Nanobody replacements against a fimbrial-like adhesin

A lone tryptophan marks the binding site on the target, a putative fimbrial-like adhesin protein from Enterobacterales. The site consists mostly of strands, which offer both hydrophobic side chains and backbone groups for hydrogen bonding.

Target sequence: MNVAGQSARVPVVFKLKDCKGPAGYNVKVTLTGVEDSEQPGFLALDTSSTAQGVGIGMEKTDGMQVAINNTNGATFALTNGNNDINFRAWLQAKSGRDVTIGEFTASLTATFEYI

Starting nanobody (VHH, 126 residues): DVQLVESGGGLVQAGGSLRLSCAASGFTFSDYVMYWGRQAPGKGREWVSGIADSGNNKAYASSVKGRFTISRDNAKNTLYLQMNNLKPEDTALYYCVKGEPTIGNHVRISFGYDYWGQGTQVTVSS

Here is the predicted structure of the unmutated complex.
Amino acid sequence: MNVAGQSARVPVVFKLKDCKGPAGYNVKVTLTGVEDSEQPGFLALDTSSTAQGVGIGMEKTDGMQVAINNTNGATFALTNGNNDINFRAWLQAKSGRDVTIGEFTASLTATFEYI
Amino acid sequence: DVQLVESGGGLVQAGGSLRLSCAASGFTFSDYVMYWGRQAPGKGREWVSGIADSGNNKAYASSVKGRFTISRDNAKNTLYLQMNNLKPEDTALYYCVKGEPTIGNHVRISFGYDYWGQGTQVTVSS
Repeated sequence: MNVAGQSARVPVVFKLKDCKGPAGYNVKVTLTGVEDSEQPGFLALDTSSTAQGVGIGMEKTDGMQVAINNTNGATFALTNGNNDINFRAWLQAKSGRDVTIGEFTASLTATFEYI
Repeated sequence: DVQLVESGGGLVQAGGSLRLSCAASGFTFSDYVMYWGRQAPGKGREWVSGIADSGNNKAYASSVKGRFTISRDNAKNTLYLQMNNLKPEDTALYYCVKGEPTIGNHVRISFGYDYWGQGTQVTVSS
């Protein structure tokens, strides 16, 4: 955890296979999960987790945060064939809460809309 | 059976370099995000670096960024960690870690639940 209350980034990849469309088409990706009640747009840890005082942020590889449960989502350009949709996750310390280092899990679902 | 076999550890003086390797078998290596983790004596497990399945997305803990480089060779089912400018605080047992794949449109982000290898010892003398 750095001095800004953030962990290192961890790669998260969704695979789209056999994509077909006109050249230069896009997908909007919406991320859905259980929101951290203290940090809007951040993913809550599963209750089985021993880590405390943190939520999970999601970003595109350029560093732009993509809030979970936000219908605006994030846009990615597609090519025909297989496409990797790359995000990075990080742990974000909650303001005013003690952080406990530990094990954690959390789940989210991506919804893909061709545009 | 999943197997992760780390190698390349050893004793090195501060400022030195080591290159760790992890030979993977029992799964389709190119489908998985891979990580390096470490555990120093008397401390908990620490995430060190991760790499996306294609190798096009890499991440590092702040303590090692600029000194360590993660890479993979999907044709050889091998994960690497190039460690430069080693410090005594880098002394630890280093583990290769198999991440979980995205299953369709669903992902579980986790730490501590992944499959970890047996580890290779890195000892940095001052």

Numbering runs sequentially along each chain and follows no antibody scheme. Nothing here is measured: the structures are predictions, and each effect comes from comparing computed interfaces.

At the start, the binder's CDR3 pairs its backbone with target F104, A106, L108 and A110, while CDR1, CDR2 and framework W47 lie around target V10 and P11. Each round makes replacements in the template, the best design so far.

1. The replacements are T to H at position 102, H to T at 106 and I to Y at 109, all in CDR3. Binder T102 touches target V13 and F14, H106 hydrogen-bonds to target L108 and T109, and I109 rests against target V12, I56 and A89. This variant will presumably bind more weakly than the template, which is kept. It has no reliable modelled placement, so contacts cannot show which replacement is responsible.

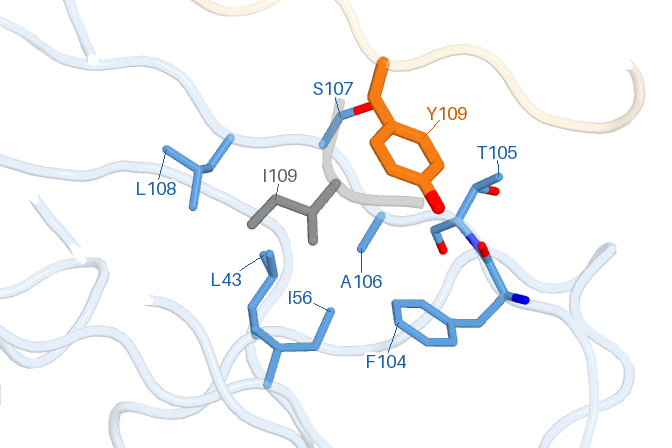
I to Y at position 109, overlaid on the earlier pose near target L43, I56 and A106, with the old side chain gray, the new one orange and target residues blue. Dashes in these pictures mark polar contacts in a single prediction; only those that persist from model to model count as bonds in the text.

2. This round tries K to I at position 58 in CDR2, with E to P at 100 and I to F at 109 in CDR3. Binder K58 grazes target R88, E100 has no lasting contact, and I109 meets target V12, I56 and A89. The predicted outcome for binding is a large improvement, and the variant becomes the template. Binder F109 keeps those partners and adds packing against target L43, A106 and L108. The binder's I58 backbone bonds to target R88 and its N57 to target N86, although binder W47 and T102 give up some contacts. The phenyl ring plausibly fills a hydrophobic pocket more completely, and proline may stiffen the loop, but the credit cannot be divided.

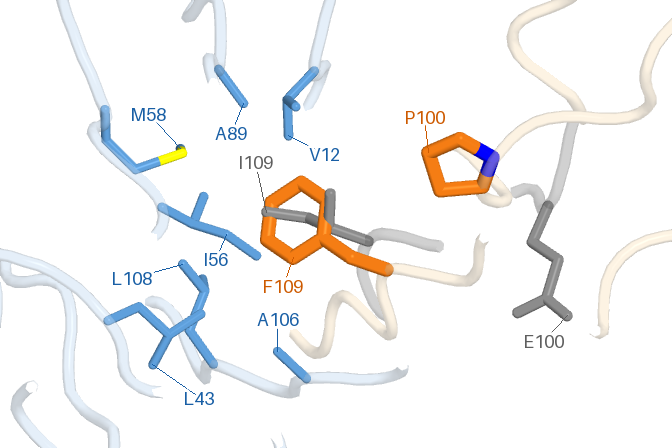
I to F at position 109 and E to P at 100, with target V12, L43, I56 and A89.

3. Y to S at position 35 in CDR1 accompanies S to I at 54 in CDR2 and F to V at 109. Binder Y35 leans on target V10, S54 skims target D84, and F109 occupies the pocket. Once these are in the sequence, affinity is expected to be far lower, so the template stands. No dependable complex emerges; shrinking both aromatic side chains may leave too little packing.

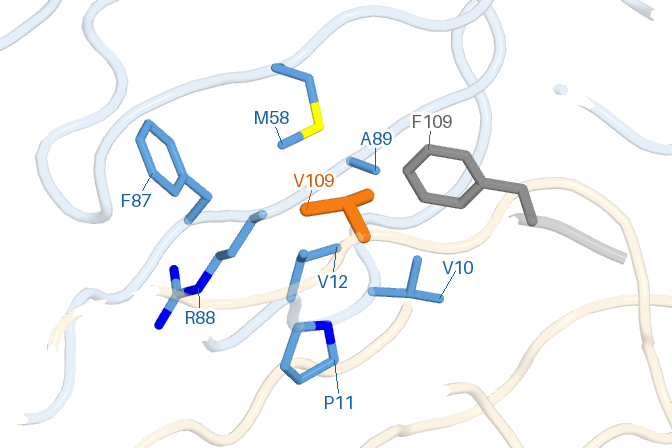
F to V at position 109, overlaid on the earlier pose near target V10, V12 and A89.

4. Under evaluation are N to Q at position 56 in CDR2, T to Y at 102 and H to L at 106. Binder N56 has no steady partner, T102 lies against target V13 and K15, and H106 bonds to target L108 and T109. The result is modelled as a much looser binder than the template and is dropped. Its placement is uncertain, though leucine's inability to make histidine's side-chain hydrogen bonds could contribute.

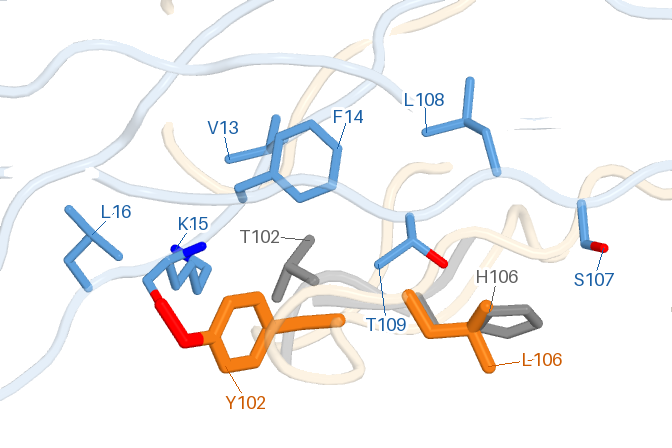
T to Y at position 102 and H to L at 106, with target V13, K15, L108 and T109.

5. The round combines V to I at position 33 in CDR1, I to F at 51 in CDR2 and R to Q at 108 in CDR3. Binder V33 contacts target P11, which binder I51 only brushes, and binder R108 lies on target T105. Predicted binding is far worse than the template's, and nothing carries forward. Without a trustworthy pose, the loss remains unexplained.

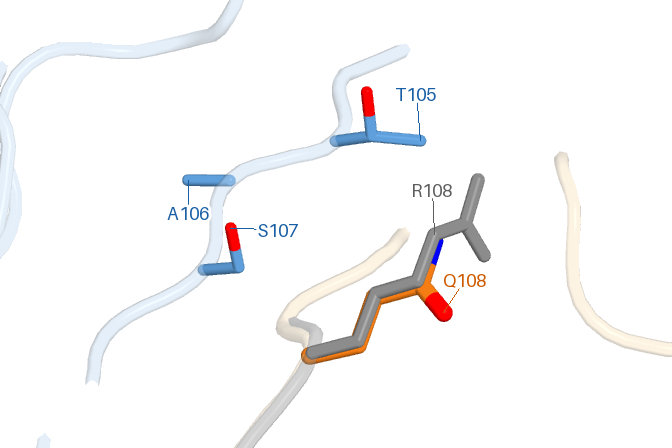
R to Q at position 108, with target T105, A106 and S107.

6. The single replacement is Y to N at position 113 in CDR3, where the tyrosine covers target E103, F104 and T105. Per the model, this probably enhances recognition of the target greatly, and the variant becomes the template. Binder N113 hydrogen-bonds to the backbone of target F104. Elsewhere in the binder, V33 reaches target V13, Y35 bonds to the target P11 backbone and W47 meets target W90, while F109 loses target L108. A compact amide seems to suit this backbone better than a bulky ring, perhaps letting the whole nanobody settle differently.

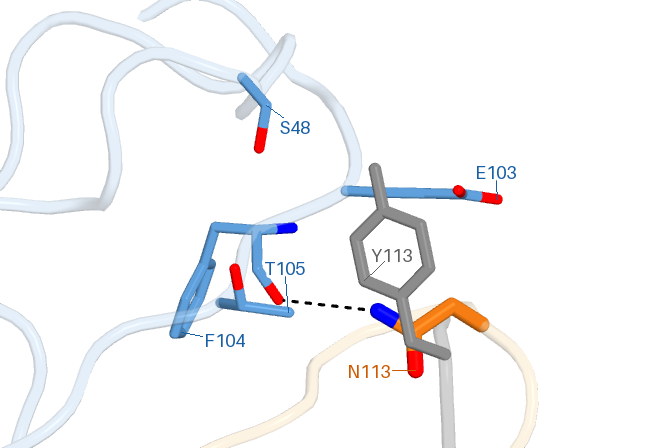
Y to N at position 113, with target E103, F104 and T105.

7. Next comes T to K at position 102. The threonine sits against target V13 and K15 and pairs its backbone with the latter. The variant will presumably bind far more weakly than the template and is set aside. The model cannot place it reliably. A long cationic side chain may be crowded here or repelled by target K15.

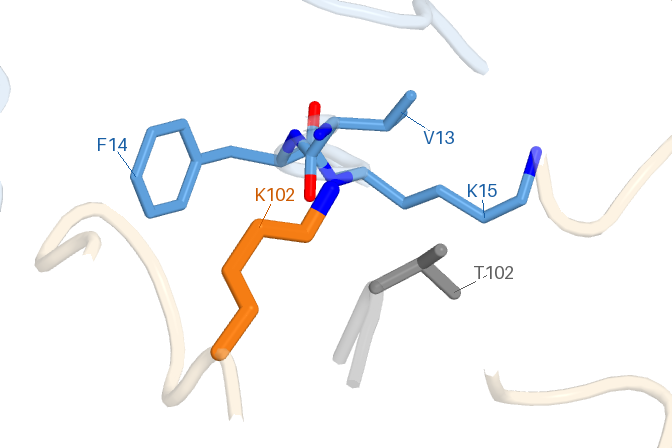
T to K at position 102, overlaid on the earlier pose near target V13, F14 and K15.

8. CDR3 receives F to L at position 109, F to W at 111 and N to L at 113. Binder F109 fills the pocket, F111 packs and pairs with target F104, and N113 bonds to that residue's backbone. The computed outcome for binding is a steep decline, leaving the template unchanged. Binder L109 retains its backbone bond to target A106 but packs only against target I56. Binder W111 preserves the earlier contacts, whereas L113 trades its hydrogen bond for contact with target E103. Binder V33 and Y35 also lose contacts. An underfilled pocket and the missing amide are both plausible causes.

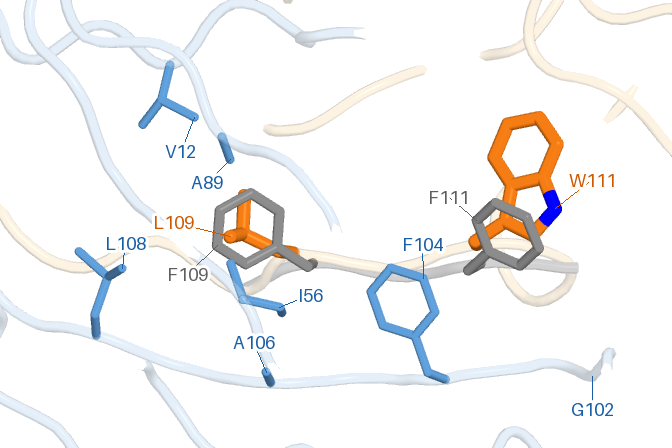
F to L at position 109 and F to W at 111, with target V12, I56, F104 and A106.

9. F to R at position 109 is tried alone. The ring is surrounded by target V12, L43, I56, A89 and A106. With arginine in the sequence, predicted affinity is much lower, and the template keeps phenylalanine. No convincing pose results, probably because these nonpolar neighbours offer nothing to offset a buried charge.

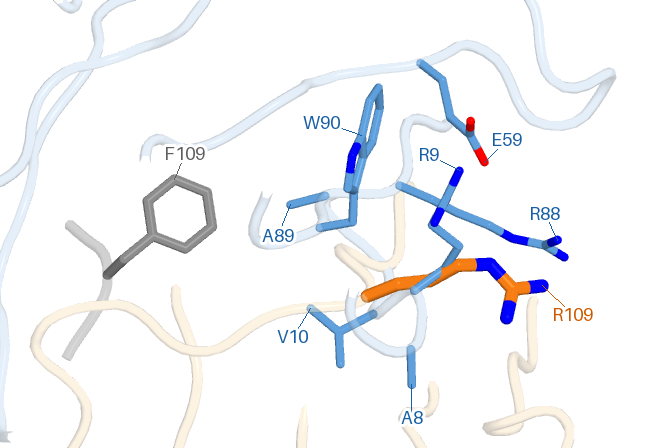
F to R at position 109, overlaid on the earlier pose near target V10, E59, R88 and W90.

10. The replacement is N to G at position 105 in CDR3. The asparagine touches target A110 and bonds to its backbone through both main chain and side chain. The resulting nanobody is predicted to be a far looser binder than the template and is discarded. Its position on the target is unresolved. Glycine cannot supply the side-chain bond and adds flexibility, either of which could fray the strand pairing.

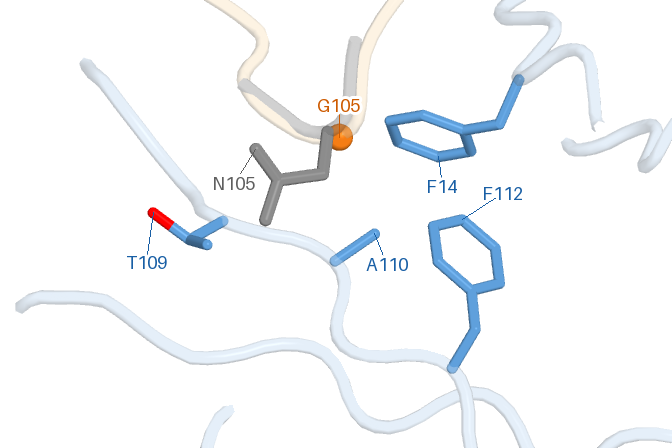
N to G at position 105, with target F14, T109, A110 and F112.

11. D to Y at position 53 and A to F at 59, both in CDR2, join R to K at 108. Binder D53 forms a salt bridge with target K15 while sitting near like-charged target D84. Binder A59 contacts target R9 and R88, and R108 rests on target T105. Binding is expected to be much worse than that of the template, which stays. No reliable arrangement is found; losing the salt bridge or crowding the target arginines could be responsible.

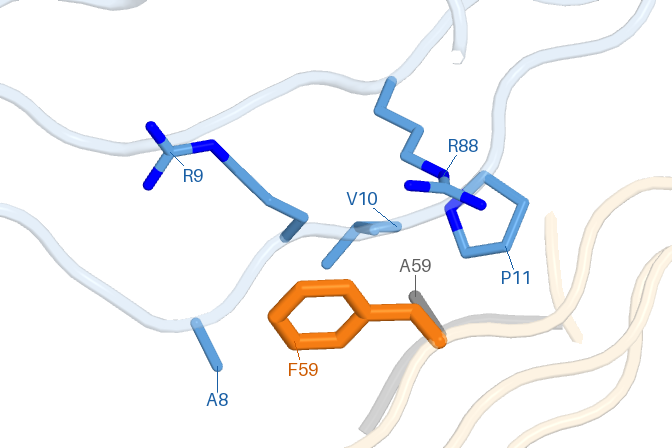
A to F at position 59, with target R9, P11 and R88.

12. This round makes S to M at position 54, N to H at 105 and F to Q at 109. Binder S54 scarcely reaches target D84, N105 bonds to target A110, and F109 sits in the pocket. Per the model, these probably impair recognition severely, and none is kept. The pose is uncertain, but a polar amide among hydrophobic side chains is one likely cost.

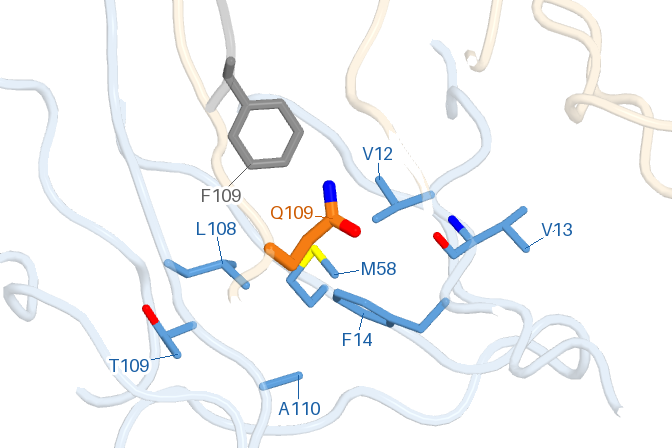
F to Q at position 109, overlaid on the earlier pose near target V12, F14, M58 and L108.

13. S to A at position 110 alters a CDR3 residue in light contact with target F104 and T105. The variant will presumably bind about on par with the template, which retains serine. Alanine makes the same glancing contacts, suggesting that the hydroxyl contributes little.

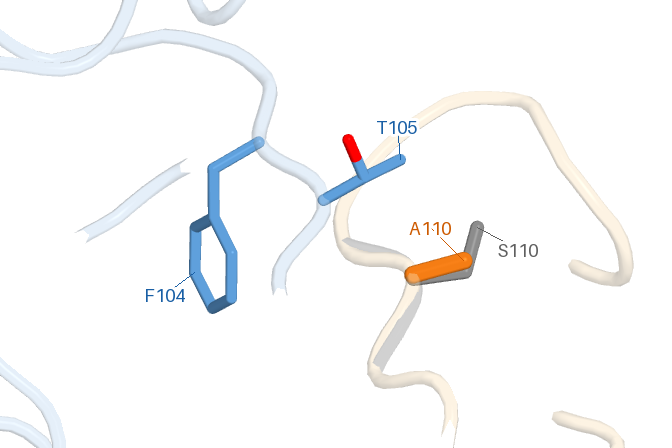
S to A at position 110, with target F104 and T105.

14. The binder receives G to I at position 50 in CDR2, F to W at 109 and F to L at 111. Binder G50 just reaches target P11, F109 occupies the pocket, and F111 lies along target F104. The predicted outcome is a large decline in binding, so the template holds. With no dependable structure, excess bulk at binder positions 50 or 109 and poorer packing at 111 remain guesses.

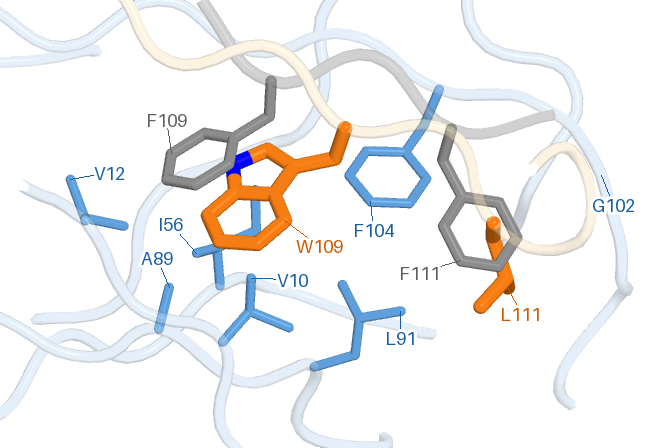
F to W at position 109 and F to L at 111, with target V12, I56, A89 and F104.

15. A to L at position 52 in CDR2 comes with T to V at 102 and F to H at 109. Binder A52 brushes target P11 and V13, T102 contacts target V13 and K15, and F109 fills the pocket. With these in place, computed affinity is far lower, and the template remains. No settled pose identifies the cause, though histidine may be too polar for the pocket and leucine too large for its niche.

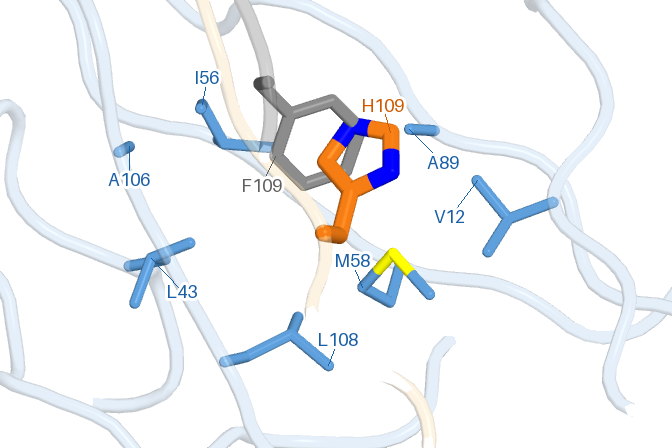
F to H at position 109, overlaid on the earlier pose near target V12, L43, I56 and A89.

The best design is the template from round 6, predicted to bind far better than the start. It carries K to I at position 58, E to P at 100, I to F at 109 and Y to N at 113, and its interface is modelled with confidence.

Final sequence: DVQLVESGGGLVQAGGSLRLSCAASGFTFSDYVMYWGRQAPGKGREWVSGIADSGNNIAYASSVKGRFTISRDNAKNTLYLQMNNLKPEDTALYYCVKGPPTIGNHVRFSFGNDYWGQGTQVTVSS

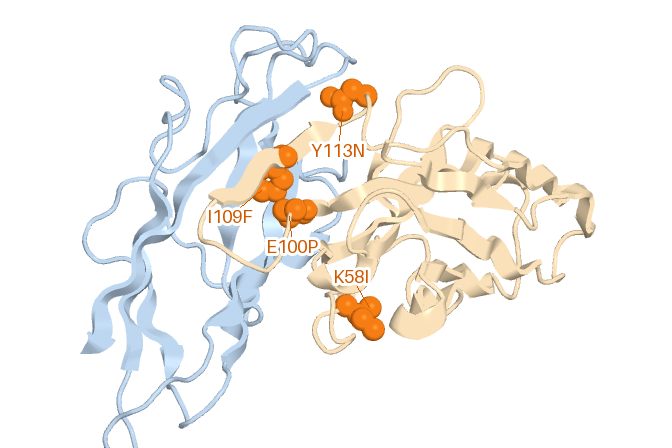
The final complex, with the target pale blue, the binder pale orange and side chains that differ from the start as orange spheres.

The predictions favor a CDR3 that pairs like an extra strand with target F104 to A110 and places phenylalanine at binder position 109, among target V12, L43, I56, A89 and A106. Arginine there is strongly disfavored. Designs with smaller, larger or more polar alternatives also fare worse, although those always differ at other positions too. Binder V107 and F111 supply the flanking hydrophobic contacts.

Single replacements support asparagine at binder positions 105 and 113, where it bonds to target backbone, and threonine over lysine at 102. Binder position 110 accepts serine or alanine. Outside CDR3, the favored design keeps binder V33, Y35 and W47 around target V10 and P11, and binder D53 beside target K15. Extra bulk at binder positions 50 to 54 and 59 appears only in combinations predicted to bind worse, so it is best avoided unless tested separately.